# Antibody variants against a Campylobacterota addiction module antitoxin

Target, an addiction module antitoxin from Campylobacterota: MRIEVLNAFKKEFKNLLKKDKFLIDEYESLISQLQTNPYLGTSIGDSRYKIRLKNSSNNKGKSGGYRVITYTKIEDTIVLVYIYSKNDIENVSTEKIDTIIKSYKNN

Starting antibody Fv, numbered sequentially along each chain: VH: QVQLVQSGAEVKKPGASVKVSCKAFGYTFTSYYIHWVRQAPGQGLEWVGWINPGSGNTKYAQKFQGRVTMTRDTSISTAYMELSRLRSDDTAVYYCARNGKHKYARELGVWGQGTMVTVSS VL: DIQMTQSPSSVSASVGDRVTIACRASQDLFVHLNWYQQRPGKAPQLLIYAYIFRASGVPSRFSGSGSGTDFTLTINSLQPEDFATYYCQQGYTSSLTFGGGTKLEIK

All structures and binding changes here are computed predictions, not measurements.

## Step 1

Q: Light-chain Phe30 lies against target Phe9, Lys10, Phe13, Lys14 and Tyr27, while light-chain Tyr51 grazes target Lys14 and Leu17. What follows from Phe30 to Pro with Tyr51 to Phe?

A: Predicted affinity decreases sharply, and the starting design remains the current lead. No reliable pose emerges. Losing a ring with so many neighbours is the likelier cause, though the substitutions are not separated.

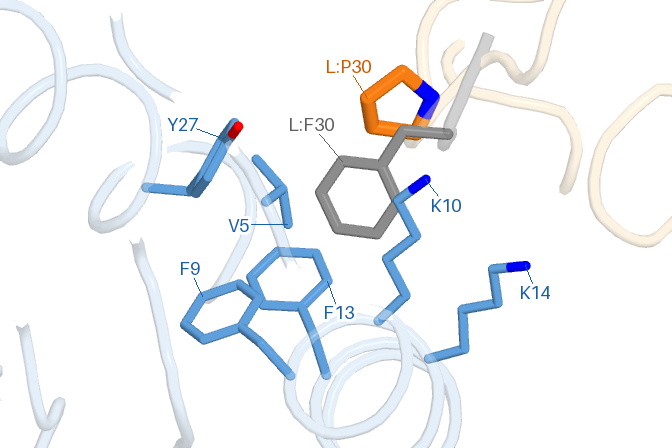
Light-chain Phe30 to Pro on the earlier pose, with the old side chain gray, the new one orange and target residues, including Phe9, Phe13 and Tyr27, blue. In every panel, a dashed line is a polar contact in that particular model; some don't hold up in repeat predictions, and the text doesn't count them.

## Step 2

Q: What about light-chain Phe30 to Arg alone, among the same target rings and lysines?

A: The variant ranks far lower and is set aside. It cannot be placed with confidence. Arginine probably suits neither the aromatic patch nor the positive charges of target Lys10 and Lys14.

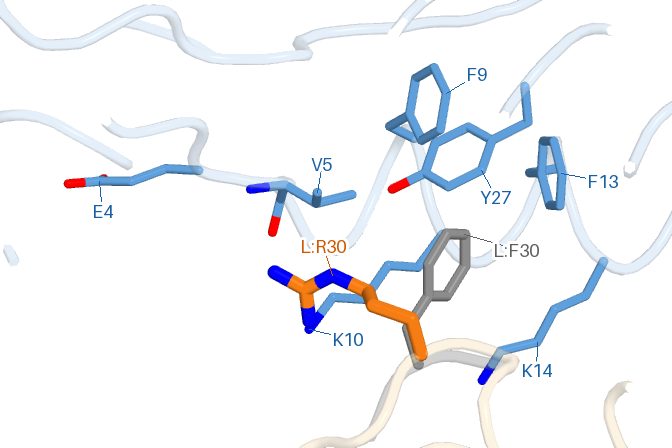
Light-chain Phe30 to Arg on the earlier pose, near target Lys10, Phe13 and Lys14.

## Step 3

Q: Heavy-chain Tyr104 rests on target Glu28 and Ile31, with a backbone hydrogen bond to Glu28. How does Tyr104 to His fare alongside light-chain Phe30 to Tyr in the aromatic patch?

A: Predicted affinity falls steeply, so neither is kept. Again there is no dependable pose. Burying a hydroxyl at light-chain 30 could be costly, as could a smaller, more polar ring at heavy-chain 104.

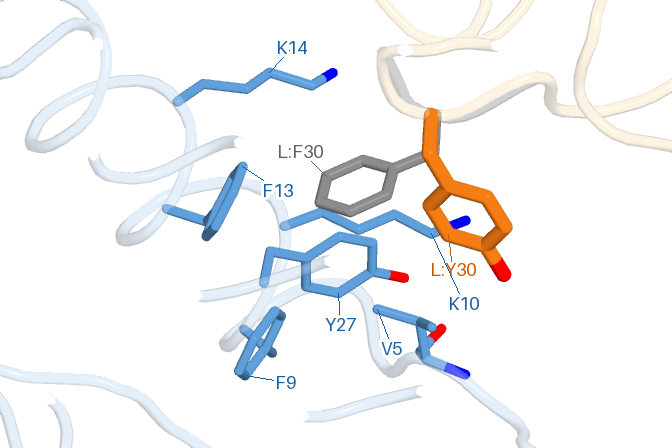
Light-chain Phe30 to Tyr on the earlier pose, beside target Phe9, Phe13 and Tyr27.

## Step 4

Q: Light-chain Phe53, in CDR-L2, contacts target Leu17 and Lys21. What does Phe53 to Asn do?

A: Predicted affinity increases, and this becomes the current lead. Asn53 gives up Leu17 but stays against Lys21 and hydrogen-bonds to its backbone. A compact amide may suit this spot because it can satisfy a backbone group that phenylalanine cannot.

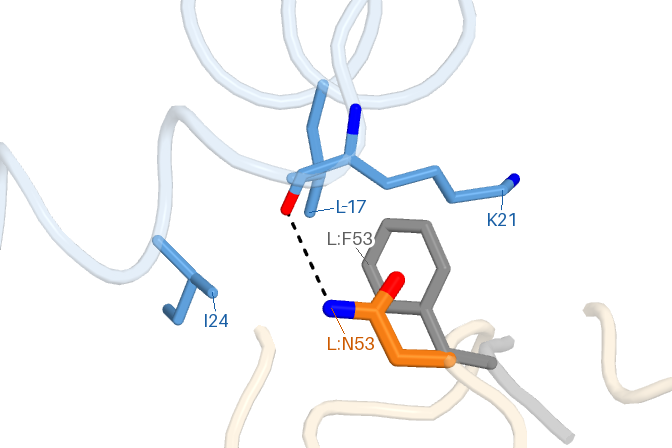
Light-chain Phe53 to Asn, with target Leu17, Lys21 and Ile24.

## Step 5

Q: Light-chain Val31 touches target Phe13 and Lys14, and light-chain Ser94 has no lasting contact. What comes of Val31 to Ile with Ser94 to Glu?

A: The pair ranks higher, and both are carried forward. Ile31 touches only Phe13, and Glu94 finds no consistent partner, so the contacts do not explain the gain. A better hydrophobic fit is possible, but neither substitution can be credited alone.

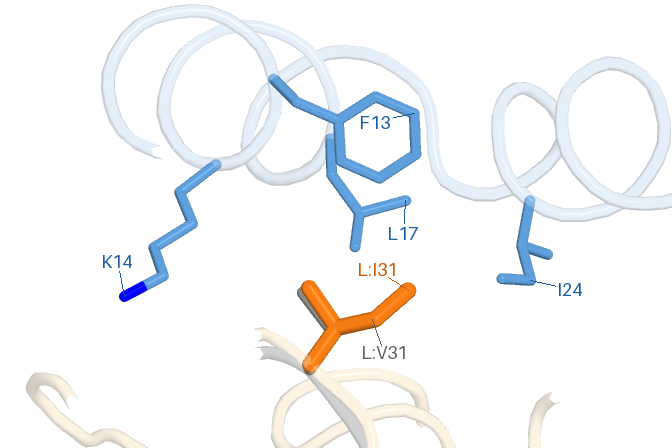
Light-chain Val31 to Ile, with target Phe13, Lys14, Leu17 and Ile24.

## Step 6

Q: The backbone of heavy-chain Lys103, in CDR-H3, hydrogen-bonds to target Glu28, while light-chain Glu94 has no regular partner. How do Lys103 to Pro and Glu94 to Asp perform?

A: They rank lower than the current lead and are dropped. Pro103 loses the bond and only brushes target Ser32, and Asp94 stays unengaged. Heavy-chain Tyr104 now reaches target Ser32 and light-chain Phe30 reaches target Val5, apparently without compensating. Proline may constrain the loop unfavorably.

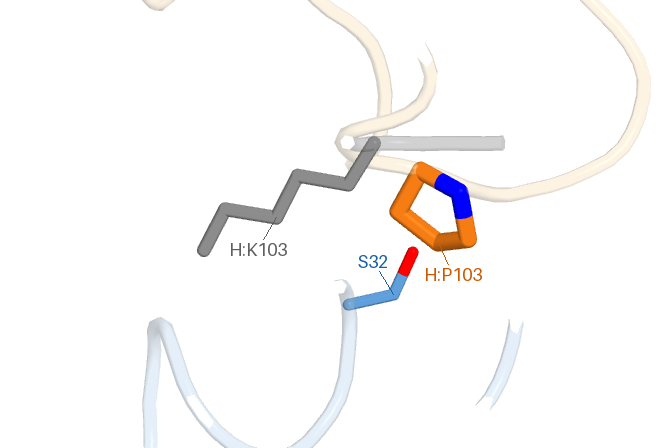
Heavy-chain Lys103 to Pro near target Ser32, with the old binder laid onto the new pose.

## Step 7

Q: Heavy-chain Tyr104 covers target Glu28 and Ile31, and light-chain Tyr51 skims target Lys14, Leu17 and Lys18. What is the effect of Tyr104 to Gly with Tyr51 to Phe?

A: A large decrease in predicted affinity leaves the current lead in place. The pose moves, with the Gly104 backbone bonding to target Asp25 and Phe51 resting on Lys14. Heavy-chain Lys101 and His102 lose their salt bridge and hydrogen bond to Asp25. Glycine plausibly removes packing and loosens the loop, though its share is not isolated.

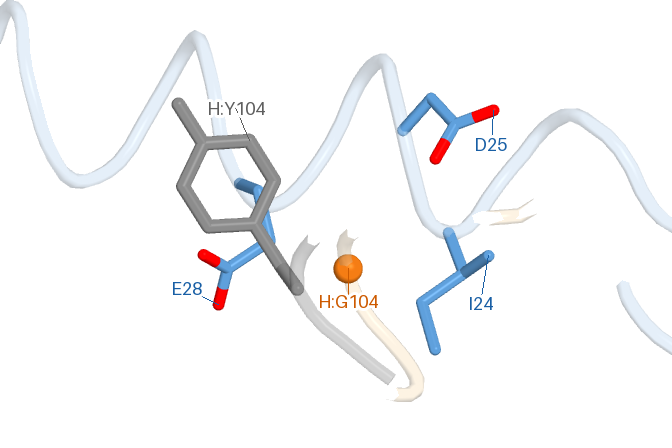
Heavy-chain Tyr104 to Gly near target Ile24, Asp25 and Glu28, overlaid in the new pose.

## Step 8

Q: Suppose heavy-chain Tyr104 to Ile, over target Glu28 and Ile31, accompanies light-chain Phe30 to Trp in the aromatic patch. Where does that rank?

A: It ranks lower and is not adopted. Ile104 keeps the old contacts and adds target Tyr27, while Trp30 adds target Val5 and a hydrogen bond to the Lys10 backbone. However, heavy-chain Lys101 loses its salt bridge to target Asp25, and heavy-chain His102 and Ala105 lose contacts with Glu28. The new shapes may fit locally at the expense of the surrounding CDR-H3 contacts.

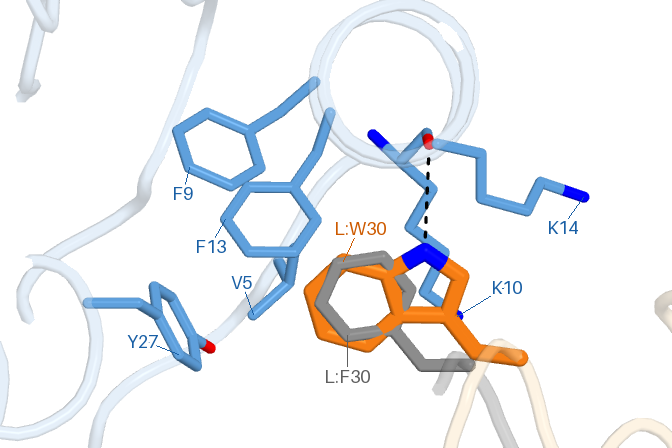
Light-chain Phe30 to Trp, with target Val5, Phe9, Lys10, Phe13 and Tyr27.

## Step 9

Q: What does heavy-chain Lys103 to Pro do by itself, where the backbone bonds to target Glu28?

A: Predicted affinity decreases, so lysine stays. The Pro103 backbone bonds to target Ser32 instead, and its neighbours pick up target Ser29, Ser32 and Gln35. Meanwhile heavy-chain His102 leaves target Ile24 and Asp25, and heavy-chain Tyr104 loses its bond to Glu28. Proline is rigid and lacks a backbone NH, which may account for both results with this substitution.

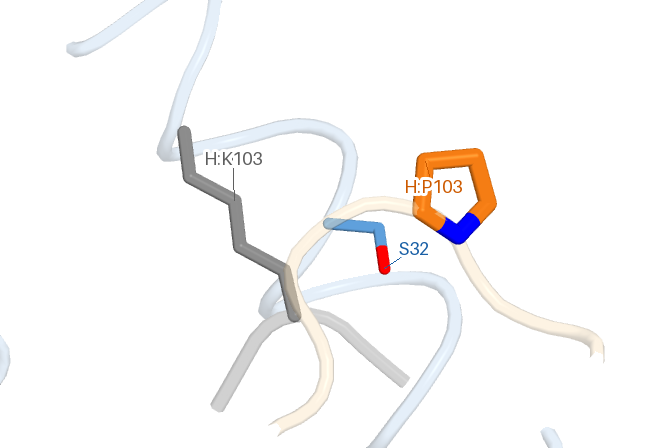
Heavy-chain Lys103 to Pro beside target Ser32, overlaid in the new pose.

## Step 10

Q: Heavy-chain Ala105 bonds through its backbone to target Glu28, and heavy-chain Glu107 makes no stable contact. What happens with Ala105 to His and Glu107 to Arg?

A: The design ranks higher and becomes the current lead. In a shifted pose, His105 meets target Gln35 and Arg107 forms a salt bridge with Glu28. Heavy-chain Lys101 gains a bond to the target's Asp25 backbone and packing against Glu28, and the heavy-chain Lys103 backbone bonds to target Ser32. Heavy-chain His102 lets go of target Ile24, Asp25 and Glu28. Swapping a negative charge for a positive one probably suits this acidic helix, but histidine may contribute too.

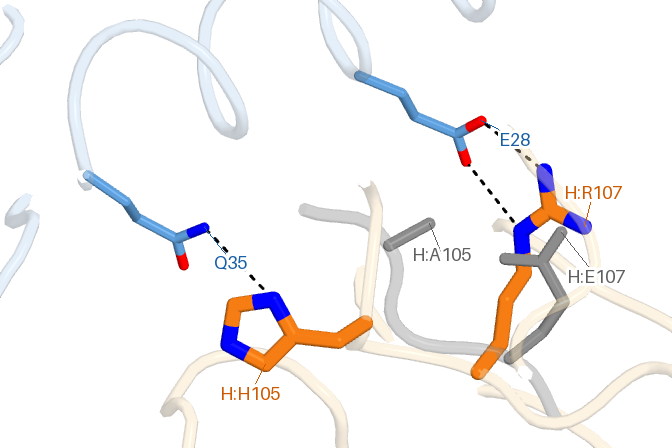
Heavy-chain Ala105 to His and Glu107 to Arg with target Glu28 and Gln35, overlaid in the new pose.

## Step 11

Q: Heavy-chain Tyr104 still sits on target Glu28 and Ile31. How does Tyr104 to Pro compare?

A: Predicted affinity drops heavily, and tyrosine is retained. Pro104 touches only Ile31, the pose changes, and the hydrogen bonds just gained by heavy-chain Lys101 and Lys103 disappear. Lost ring packing and a constrained backbone are both plausible causes.

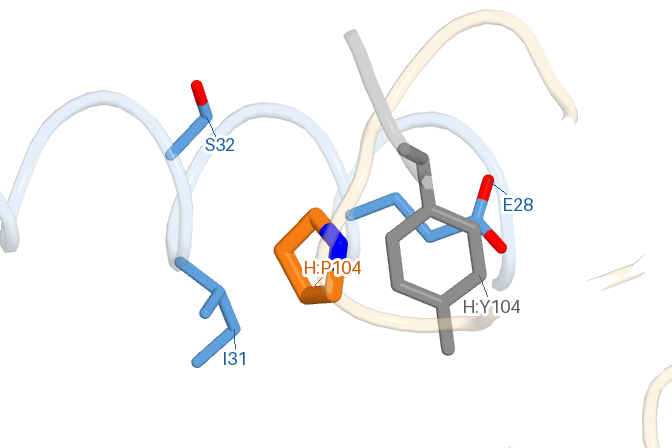
Heavy-chain Tyr104 to Pro with target Glu28, Ile31 and Ser32, overlaid in the new pose.

## Step 12

Q: Light-chain Tyr92, in CDR-L3, hydrogen-bonds to the backbone of Val5 in a target strand. What results from Tyr92 to Phe?

A: It ranks far below the current lead, which stands. Phe92 holds no steady contact, and the binder moves, losing the same heavy-chain Lys101 and Lys103 bonds. Since only a hydroxyl is removed, its hydrogen bond likely helps anchor the whole pose.

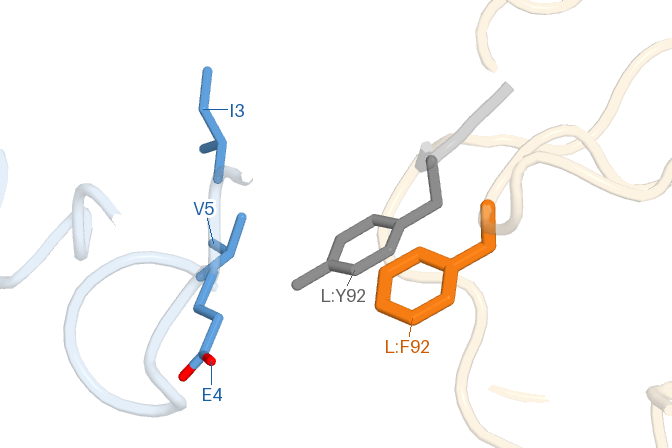
Light-chain Tyr92 to Phe, with target Ile3, Glu4 and Val5.

## Step 13

Q: In the current lead, light-chain Asn53 only grazes target Ile24. What does Asn53 to Gln bring?

A: It brings a large decrease in predicted affinity and is discarded. Gln53 sits more fully against Ile24, yet the heavy-chain Lys101 and Lys103 bonds are lost again. The longer side chain may nudge the binder away from its preferred fit, although the local contacts offer little explanation.

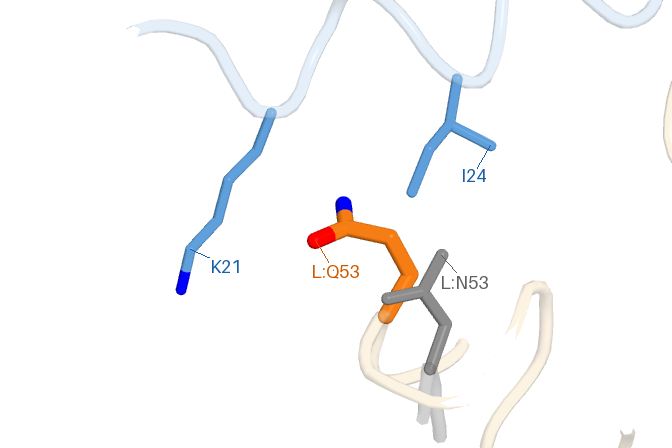
Light-chain Asn53 to Gln, with target Lys21 and Ile24.

## Step 14

Q: Light-chain Ile31 contacts target Phe13 and Tyr27, and light-chain His32 both touches and hydrogen-bonds to Tyr27. How do Ile31 to Tyr and His32 to Leu fare?

A: Together they rank far lower, and neither carries forward. In an altered pose, Tyr31 keeps only Phe13, while Leu32 spreads over target Tyr27, Glu28 and Ile31 without the hydrogen bond. Either the added bulk at 31 or the missing polar partner at 32 could be responsible.

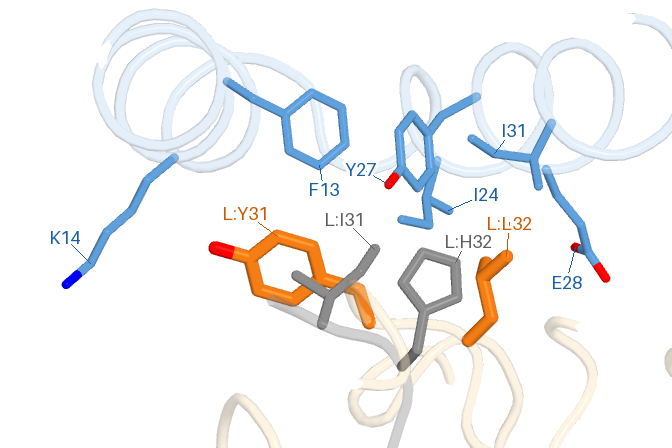
Light-chain Ile31 to Tyr and His32 to Leu, with target Phe13, Tyr27, Glu28 and Ile31.

## Step 15

Q: The heavy-chain Lys103 backbone bonds to target Ser32, and light-chain Asp28 forms a salt bridge with target Lys10. What about Lys103 to Arg with Asp28 to Ser?

A: Predicted affinity decreases greatly, so the current lead is unchanged. Arg103 has no persistent contact, Ser28 makes only a hydrogen bond to Lys10, and light-chain Glu94 parts from target Gln35. Losing the charge pair, the Ser32 bond or both probably explains the fall.

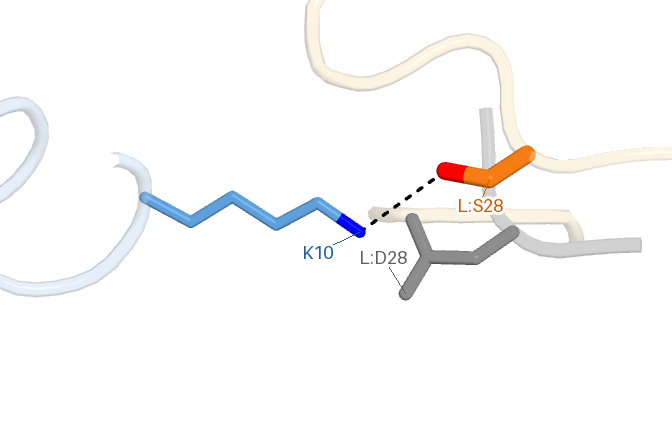
Light-chain Asp28 to Ser, with target Lys10.

## Step 16

Q: Heavy-chain Tyr104 lies over target Glu28 and Ile31, and light-chain Glu94 against target Gln35. What follows from Tyr104 to Ser with Glu94 to His?

A: The variant ranks much lower and is not kept. Ser104 scarcely reaches Glu28, and His94 has no steady partner. As the pose shifts, heavy-chain His105 gains contacts with Glu28, but heavy-chain Lys101, Lys103 and Arg106 lose hydrogen bonds. Serine is probably too small to replace the ring, though the light-chain substitution may also matter.

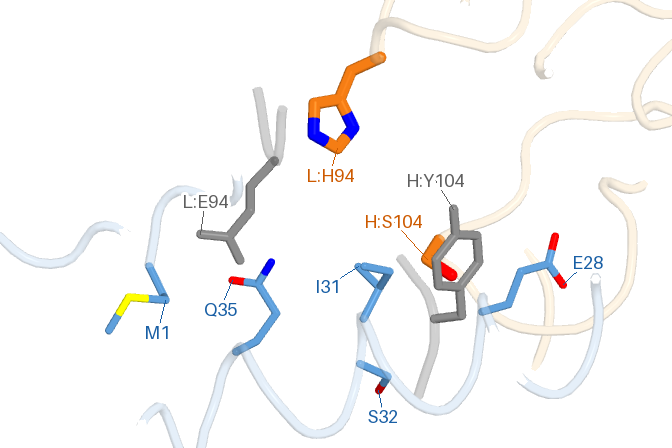
Heavy-chain Tyr104 to Ser and light-chain Glu94 to His, with target Glu28, Ile31, Ser32 and Gln35.

## The top-ranked design

The design from step 10 is the best overall and ranks far above the start, with a confidently predicted interface. It combines light-chain Val31 to Ile, Phe53 to Asn and Ser94 to Glu with heavy-chain Ala105 to His and Glu107 to Arg.

Its sequence: VH: QVQLVQSGAEVKKPGASVKVSCKAFGYTFTSYYIHWVRQAPGQGLEWVGWINPGSGNTKYAQKFQGRVTMTRDTSISTAYMELSRLRSDDTAVYYCARNGKHKYHRRLGVWGQGTMVTVSS VL: DIQMTQSPSSVSASVGDRVTIACRASQDLFIHLNWYQQRPGKAPQLLIYAYINRASGVPSRFSGSGSGTDFTLTINSLQPEDFATYYCQQGYTESLTFGGGTKLEIK

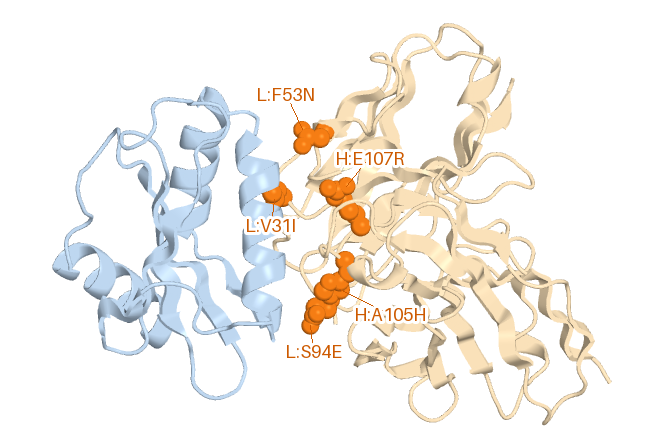
The whole final complex, with the target pale blue, the binder pale orange and side chains that differ from the start as orange spheres.

## What this target wants from a binder

At the target's Phe9, Phe13 and Tyr27 patch, the predictions favor a nonpolar ring, light-chain Phe30. Beside it, light-chain Ile31 supplies aliphatic packing and His32 a hydrogen bond. Further out, they favor light-chain Asp28 opposite target Lys10, the hydroxyl of light-chain Tyr92 for the target's Val5 backbone, and a short amide at light-chain 53.

Along the target helix from Asp25 to Gln35, they favor a positively charged CDR-H3, with heavy-chain Lys101 and Arg107 pairing with target Asp25 and Glu28. Heavy-chain Tyr104 lays a broad ring over target Glu28 and Ile31, and the heavy-chain Lys103 backbone holds target Ser32. Heavy-chain His105 and Arg106 join light-chain Glu94 around target Gln35.

The predictions argue against proline at heavy-chain 103 or 104, arginine at light-chain 30, longer side chains at light-chain 53 and removing the hydroxyl at light-chain 92. Every other replacement of light-chain Asp28, Phe30 or His32, or of heavy-chain Tyr104, also ranks lower, though only paired substitutions test them. Extra contacts at one position seem to count for little when the hydrogen bonds and salt bridges elsewhere are lost.